A glutamate in a loop, with an aspartate right beside it, marks the acidic site addressed here on a bacterial peptide-methionine (R)-S-oxide reductase. The binder is an antibody Fv.

Target: MNKTEKEWQKELSPEQFAICRKKGTERAFTGRYYDCKDTGTYLCSCCANELFSSETKYDSGSGWPSFWEPMEDAIKTESDNSIGMQRVEVLCKECGAHLGHVFEDGPQPTGLRYCINSVSLKLNKD

Starting design: VH: QVQLQESGPGLVKPSQTLSLSCTVSGGSISSSNYLWSWIRQYPGKGLEWIGYIRYSGVTNYNPSLKSRITISQHTSENQFSLKLNSVTVADTAVYYCARRRRRRFGQESEVIWGQGTMVTVSS VL: QSVLTQPPSASGSPGQSVTISCTGTSSDAKGRVYVSWYQHHPGKAPKLIISEVSKRPSGVPDRFSGSKSGNTASLTVSGLQAEDEAEYYCSSRDMNGNWVFGGGTKLTVL

Here is the predicted structure of the unmutated complex.
């Protein structure tokens, strides 16, 4: 997806732009999906790329939507030391939207927790 | 019914570039859930995945071949292509294009294969 | 990245069972390896016969079964029939989305 930052700013809501393009984080327990139990596929809110299945969603207690595994070839990761902490940023592979971070404190079978902003997601319900 | 058909030269000289096209009919290469893939089978040997391209242009290549591969899409012709640089006799194979449905990691569904095209690398 | 190792050949008589192994050497110990099996008759496209280690797609006879123990997956073909003579490939995708095939096993029905 080859859009400029100005093109994204025109297409996205101010909140979507701040989180997805400027790497913001929504407040814990305020997002649309942190306690959502509906079945379906979570899409990138910017480009509609399929990111996570509800089958891998779980309640981490963190206040953000949490997944133990992404859809095949859906995301890319980058090191993030921007605030003096070592974190691994998770981005949409199609459009580069900031989604959140991945941690190694997740459940079996992967041991991974993809901690994702609800604003970066749109649920396509079954 | 979606069908895939490979096209390109059957004979390529060593050190040249192998170029193949895959024409898609009965469906669109712009569909977002698919991995538009190239696979080859050596004579008397096994299958080797070469790489894929997604509708957006995002690619993933077999690491052992990555330095020599370019996979491209040609949306107006409903085609995708493979270029393999600097071929040798070891690149002689039947080349298949294929459509694989993108699923949750680890899941599989039936792959739609082209008929395959034999490419011989010989001087 | 896993390397999937299969025996190059296997054989059995009609009505018997044969088991084909697929062993990953796995340097990717943190990732799960989901194994699929393909049947390939010469001149035809490969056919998916086992998905997710042990799941059989619709239309695949129940004499084909799959299992896994540790780093070894197994395809068992019971009640062998002449049409089962083919090449069989295990496959998986690694954590980076690469699609890997084993070297293949040529099954001969005696």
């Amino acid at each position: 997806m080859n859009k400029t930052e100005k093109e994204w700013q025109k297409e996205l809501s101010p909140e979507q732009f701040a989180i997805c393009r400027k790497k913001g984080t929504e407040r814990a327990f305020t997002g649309r999906y942190y306690d959502c139990k509906d079945t379906g596929t979570y899409l990138c809110s910017c480009c509609a790329n399929e990111l996570f299945s509800s089958e891998t969603k779980y309640d981490s207690g963190s206040g953000w939507p949490s997944f133990w595994e992404p859809m095949e070839d859906a995301i890319k990761t980058e090191s993030d030391n921007s605030i003096g902490m070592q974190r691994v940023e998770v981005l949409c592979k199609e459009c580069g939207a900031h989604l959140g971070h991945v941690f190694e404190d997740g459940p079996q079978p992967t041991g991974l927790r993809y901690c994702i902003n609800s604003v970066s997601l749109k649920l396509n319900k079954d | 019914q979606v069908q895939l058909q490979e096209s390109g030269p059957g004979l390529v000289k060593p050190s040249q570039t192998l170029s193949l096209s895959c024409t898609v009919s009965g469906g669109s290469i712009s569909s977002s859930n698919y991995l538009w893939s190239w696979i080859r089978q050596y004579p008397g040997k096994g299958l080797e995945w070469i790489g894929y391209i997604r509708y957006s242009g995002v690619t993933n290549y077999n690491p052992s071949l990555k330095s020599r591969i370019t996979i491209s899409q040609h949306t107006s012709e409903n085609q995708f292509s493979l270029k393999l640089n600097s071929v040798t006799v070891a690149d002689t194979a039947v080349y298949y294009c294929a459509r694989r449905r993108r699923r949750r990691f680890g899941q599989e569904s039936e792959v739609i294969w082209g008929q395959g095209t034999m490419v011989t690398v010989s001087s | 990245q896993s390397v999937l190792t299969q025996p190059p050949s296997a054989s059995g008589s009609p009505g018997q069972s044969v088991t084909i192994s697929c062993t990953g050497t796995s340097s990717d110990a943190k990732g799960r390896v989901y194994v699929s099996w393909y049947q390939h008759h010469p001149g035809k496209a490969p056919k998916l016969i086992i998905s997710e280690v042990s799941k059989r797609p619709s239309g695949v006879p129940d004499r084909f079964s799959g299992s896994k123990s540790g780093n070894t997956a197994s395809l068992t073909v019971s009640g062998l029939q002449a049409e089962d003579e083919a090449e069989y490939y295990c496959s998986s995708r690694d954590m980076n989305g690469n699609w890997v095939f084993g070297g293949g096993t040529k099954l001969t029905v005696l």

That glutamate is target E72, and its neighbor is D73. Numbering runs sequentially along each chain, not by an antibody convention. All structures and outcomes here are computed predictions about the interface, not measurements. Each round is compared with the working design, the best so far.

Q: Suppose someone swaps in heavy-chain L35->I and Y52->T. Is that an upgrade for predicted binding?

A: No, a large downgrade, and the starting design stays. In CDR-H2, Y52 hydrogen-bonds to and rests against target D73, while L35 in CDR-H1 grazes E72 and D73. The variant cannot be placed reliably on the target. Threonine may be too short to replace the ring, though either mutation could be responsible.

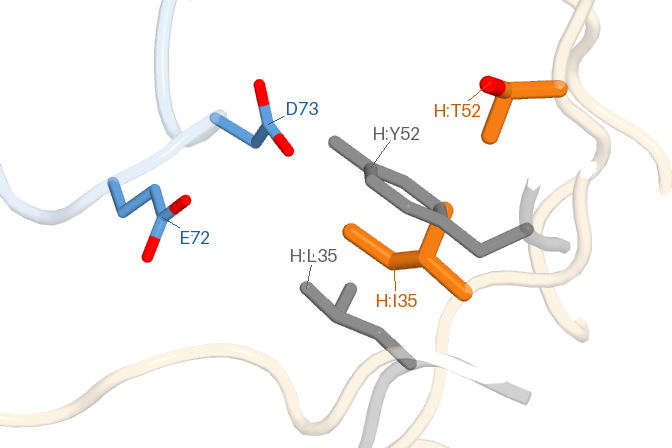
Heavy-chain L35->I and Y52->T near target E72 and D73, with old side chains gray, new ones orange and target residues blue. Dashes in these pictures mark polar contacts in a single prediction; the text counts only contacts that most of the models share.

Q: How does a variant with heavy-chain V58->T and S109->E plus light-chain A29->V compare in predicted affinity?

A: It matches the working design closely and is not kept. Threonine's hydroxyl gives CDR-H2 position 58 a hydrogen bond to target E94, which valine only brushed. Light-chain V29 grazes target L112, and heavy-chain position 109 stays out of contact. The pose shifts, trading contacts elsewhere, which may offset the new bond.

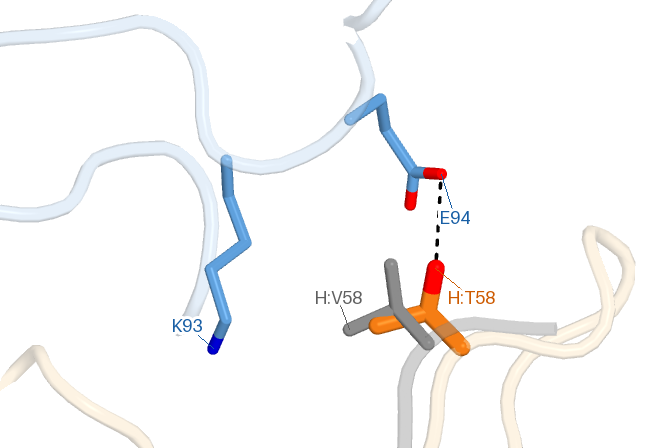
Heavy-chain V58->T beside target K93 and E94.

Q: Do heavy-chain R54->K and light-chain M95->L and W99->Y hurt predicted binding?

A: No, they help, and this becomes the working design. Lysine keeps arginine's salt bridges to target D73 and E94 but drops a hydrogen bond to N49. In CDR-L3, Y99 offers target E72 a hydrogen bond where tryptophan made no lasting contact, and L95 skims target I75, L112 and Y114. The pose also moves, adding a salt bridge from heavy-chain R103 to target E69, so no single mutation earns the credit.

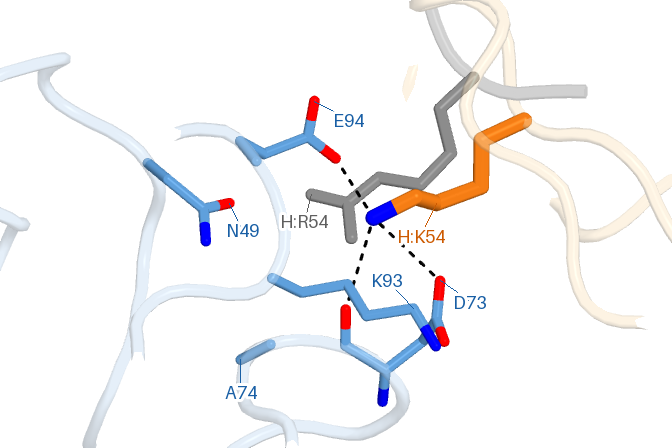
Heavy-chain R54->K among target N49, D73, A74, K93 and E94.

Q: With heavy-chain L35->Y and K54->Q and light-chain K30->N, is the binder predicted to bind more tightly?

A: No, the prediction is far weaker, with no trustworthy pose. Heavy-chain K54 pairs with target D73 and E94, and K30 in CDR-L1 with target E104. Neutral amides cannot form those salt bridges, and tyrosine may crowd the spot where L35 meets target E72 and D73.

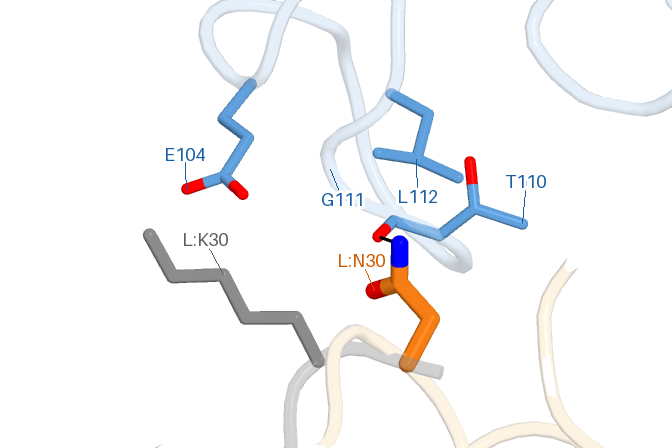
Light-chain K30->N near target E104, T110, G111 and L112.

Q: Would heavy-chain R103->G and R104->V with light-chain Y34->I be a predicted upgrade?

A: No, a downgrade. In CDR-H3, glycine preserves the backbone-to-backbone hydrogen bond with target E72 but loses the salt bridge to E69, and valine loses the one to target E50. Isoleucine in CDR-L1 gives up tyrosine's hydrogen bond and packing with target E69. The pose shifts, and leaving these acids without their partners probably costs affinity.

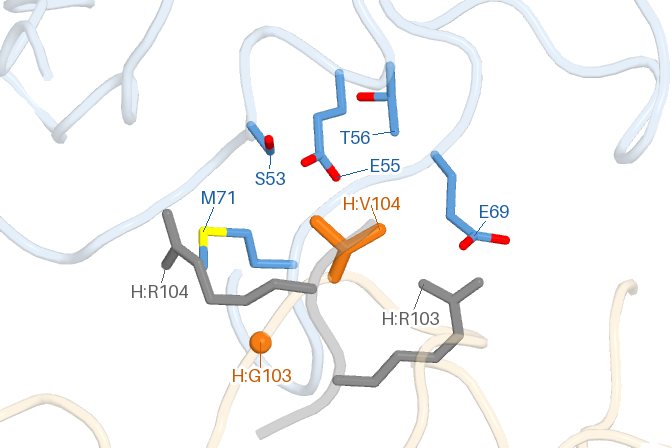
Heavy-chain R103->G and R104->V near target S53, E55, T56, E69 and M71, with the old binder overlaid on the new pose.

Q: How does light-chain K30->V with Y34->I compare in expected affinity?

A: It falls far short of the working design. Neither new side chain holds on to the target, so the salt bridge to E104 and the hydrogen bond to E69 vanish. Light-chain R93 also loses its salt bridge to target E72. Short hydrocarbon side chains seem poorly suited to these glutamates.

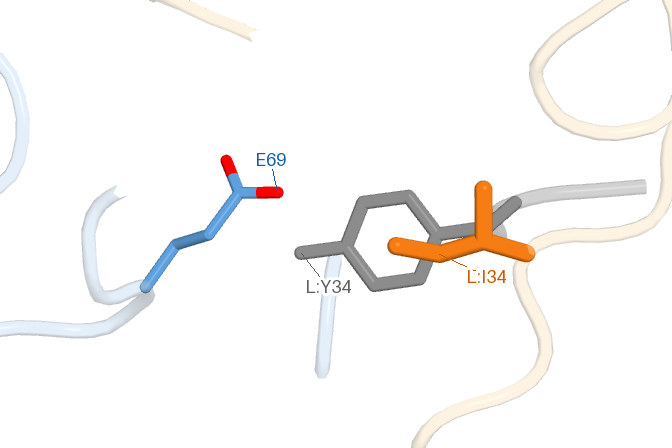
Light-chain Y34->I beside target E69.

Q: Do light-chain A29->V and G97->S hurt the modelled binding?

A: No, they help, and both are carried forward. Position 29 makes no lasting contact before or after, and S97 in CDR-L3 only brushes target E72 and D73. Some packing elsewhere is even lost, so the contacts do not explain the gain.

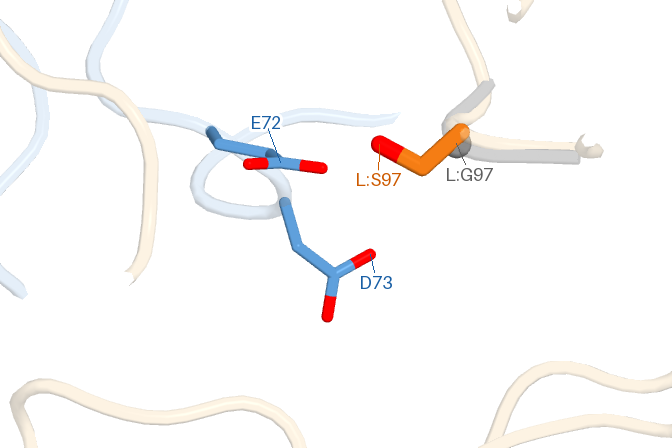
Light-chain G97->S near target E72 and D73.

Q: Is a variant with heavy-chain R100->I and light-chain N96->Y expected to bind more tightly?

A: No, predicted binding is weaker. Light-chain N96 hydrogen-bonds to target T77, including its backbone, whereas tyrosine merely leans on it. Isoleucine removes a positive charge near target E72, and heavy-chain R103 loses its backbone-to-backbone bond there. Packing apparently does not repay the lost polar contacts.

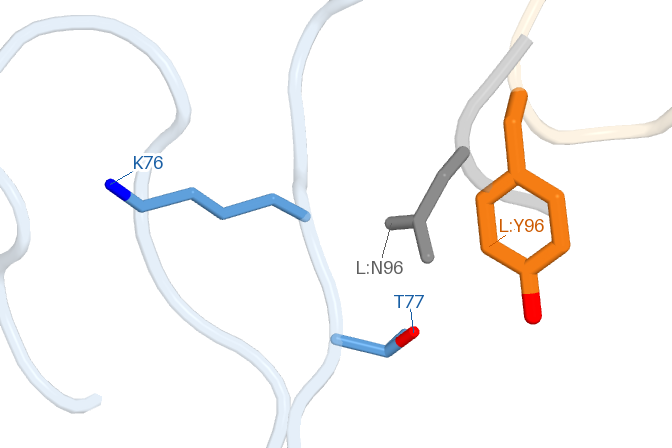
Light-chain N96->Y beside target K76 and T77.

Q: Suppose heavy-chain Y52->K and light-chain R93->T go in. Is that an upgrade in the prediction?

A: No, more of a wash, and the working design stands. Lysine replaces tyrosine's hydrogen bond and packing on target D73 with a salt bridge, while threonine gives up the salt bridge to target E72. The gain and loss may cancel.

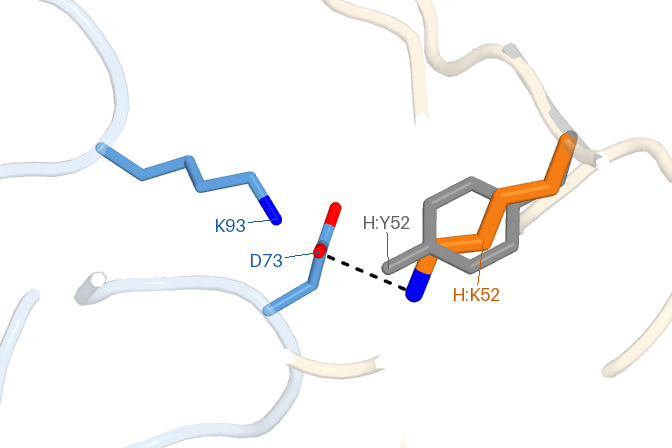
Heavy-chain Y52->K near target D73 and K93.

Q: How does the variant with heavy-chain V58->T, R100->K and Q107->V compare in computed affinity?

A: It outperforms the working design and replaces it. T58 hydrogen-bonds to target E94 while still resting on K93. In CDR-H3, K100 forms a salt bridge with target E72, which arginine only grazed, and position 107 stays clear of the target. Both new polar contacts plausibly help, although V58->T was also part of an earlier draw.

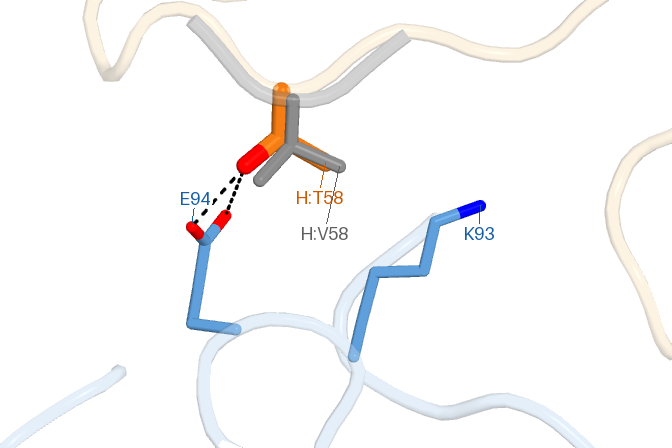
Heavy-chain V58->T next to target K93 and E94.

Q: Do heavy-chain T58->K and light-chain G31->V and L95->A hurt predicted binding?

A: Yes, they hurt it. K58 lies against target E94 without a salt bridge, losing threonine's hydrogen bond and its packing on K93. Alanine gives up leucine's contact with target T77, and light-chain position 31 remains out of contact. A positive charge near an acid seems insufficient without the right geometry.

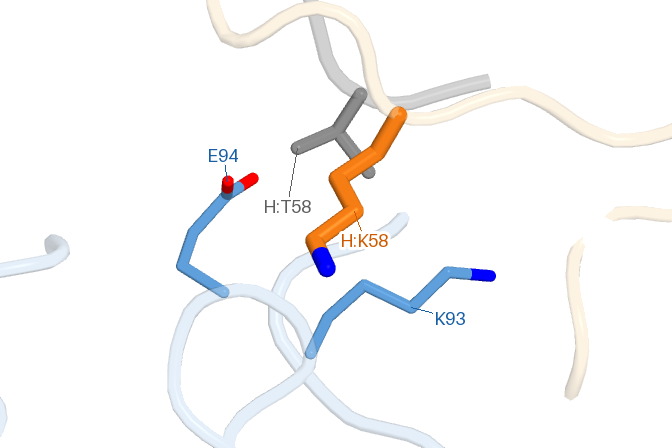
Heavy-chain T58->K beside target K93 and E94.

Q: With heavy-chain K54->R, T58->V and F105->P, is binding predicted to be tighter?

A: No, it is modelled as weaker. Arginine reproduces lysine's contacts, so suspicion falls on the other mutations. Valine cannot hydrogen-bond to target E94. Proline in CDR-H3 touches target S53 and E55 but loses phenylalanine's packing on W68.

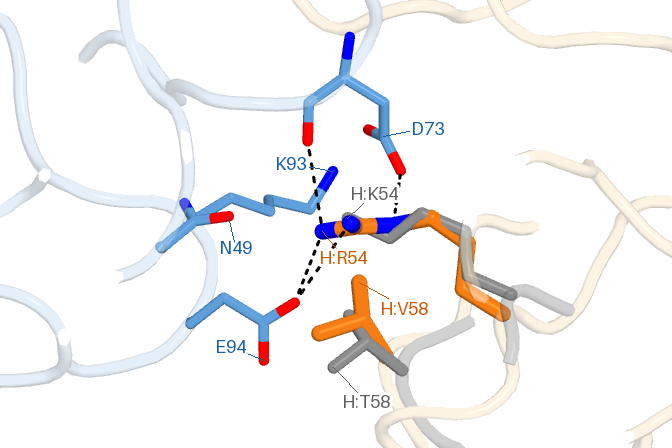
Heavy-chain K54->R and T58->V among target N49, D73, K93 and E94.

Q: Would swapping in heavy-chain K54->Y and light-chain L95->K upgrade predicted binding?

A: No, it is a large downgrade, and no dependable pose emerges. Tyrosine removes the charge between target D73 and E94, while lysine puts a charge where leucine rested on target T77. Both variants with a neutral heavy-chain position 54 fare badly, suggesting that its charge matters, though neither isolates it.

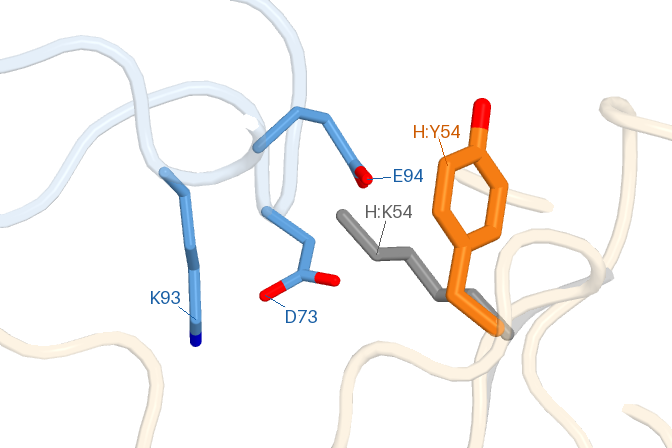
Heavy-chain K54->Y near target D73, K93 and E94.

Q: How does the variant with light-chain G31->D, S97->N and Y99->L compare in predicted affinity?

A: It falls far short. Leucine loses tyrosine's hydrogen bond to target E72, which N97 only skims. Salt bridges from light-chain K30 to target E104 and from heavy-chain R104 to target E50 also disappear. Light-chain D31 makes no lasting contact, but its negative charge may disturb neighboring K30 or be repelled by this acidic surface.

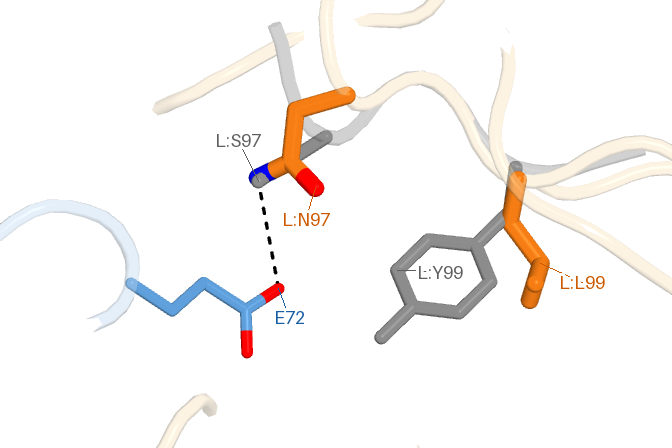
Light-chain S97->N and Y99->L near target E72, with the old binder overlaid on the new pose.

The best design overall comes from round ten. It carries heavy-chain R54->K, V58->T, R100->K and Q107->V, and light-chain A29->V, M95->L, G97->S and W99->Y. Its interface is modelled with confidence, and it is predicted to bind far better than the starting design.

Final design: VH: QVQLQESGPGLVKPSQTLSLSCTVSGGSISSSNYLWSWIRQYPGKGLEWIGYIKYSGTTNYNPSLKSRITISQHTSENQFSLKLNSVTVADTAVYYCARKRRRRFGVESEVIWGQGTMVTVSS VL: QSVLTQPPSASGSPGQSVTISCTGTSSDVKGRVYVSWYQHHPGKAPKLIISEVSKRPSGVPDRFSGSKSGNTASLTVSGLQAEDEAEYYCSSRDLNSNYVFGGGTKLTVL

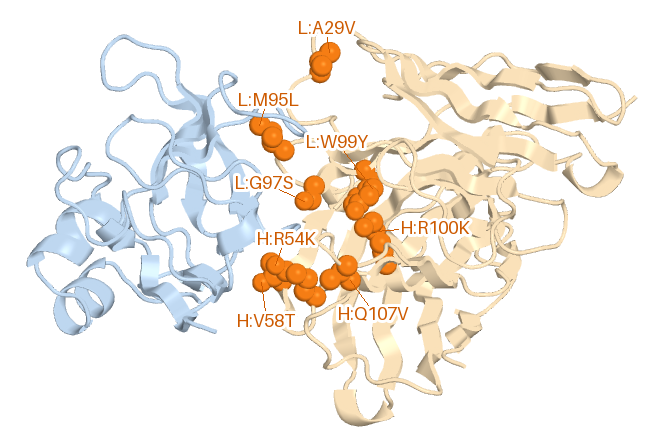
The whole final complex, with the target pale blue, the binder pale orange and side chains that differ from the start as orange spheres.

The predictions favor positive charges and hydrogen-bond donors placed against the target's acids. Target E72 is the hub, met by heavy-chain K100, the backbone of heavy-chain R103, and light-chain R93 and Y99. Target D73 and E94 suit lysine or arginine at heavy-chain 54, supported by tyrosine or perhaps lysine at 52 and threonine at 58. Farther out, heavy-chain R103 and light-chain Y34 hold target E69, heavy-chain R104 holds target E50, and light-chain K30 holds target E104. Light-chain N96 and L95 supply hydrogen bonds and packing at target T77, and heavy-chain F105 covers target W68.

Since every round combines mutations, these individual roles are inferences. Taken together, the predictions argue against neutralizing heavy-chain 54 or light-chain 30, replacing hydrogen-bond donors with hydrophobic side chains, and adding charge where it finds no partner.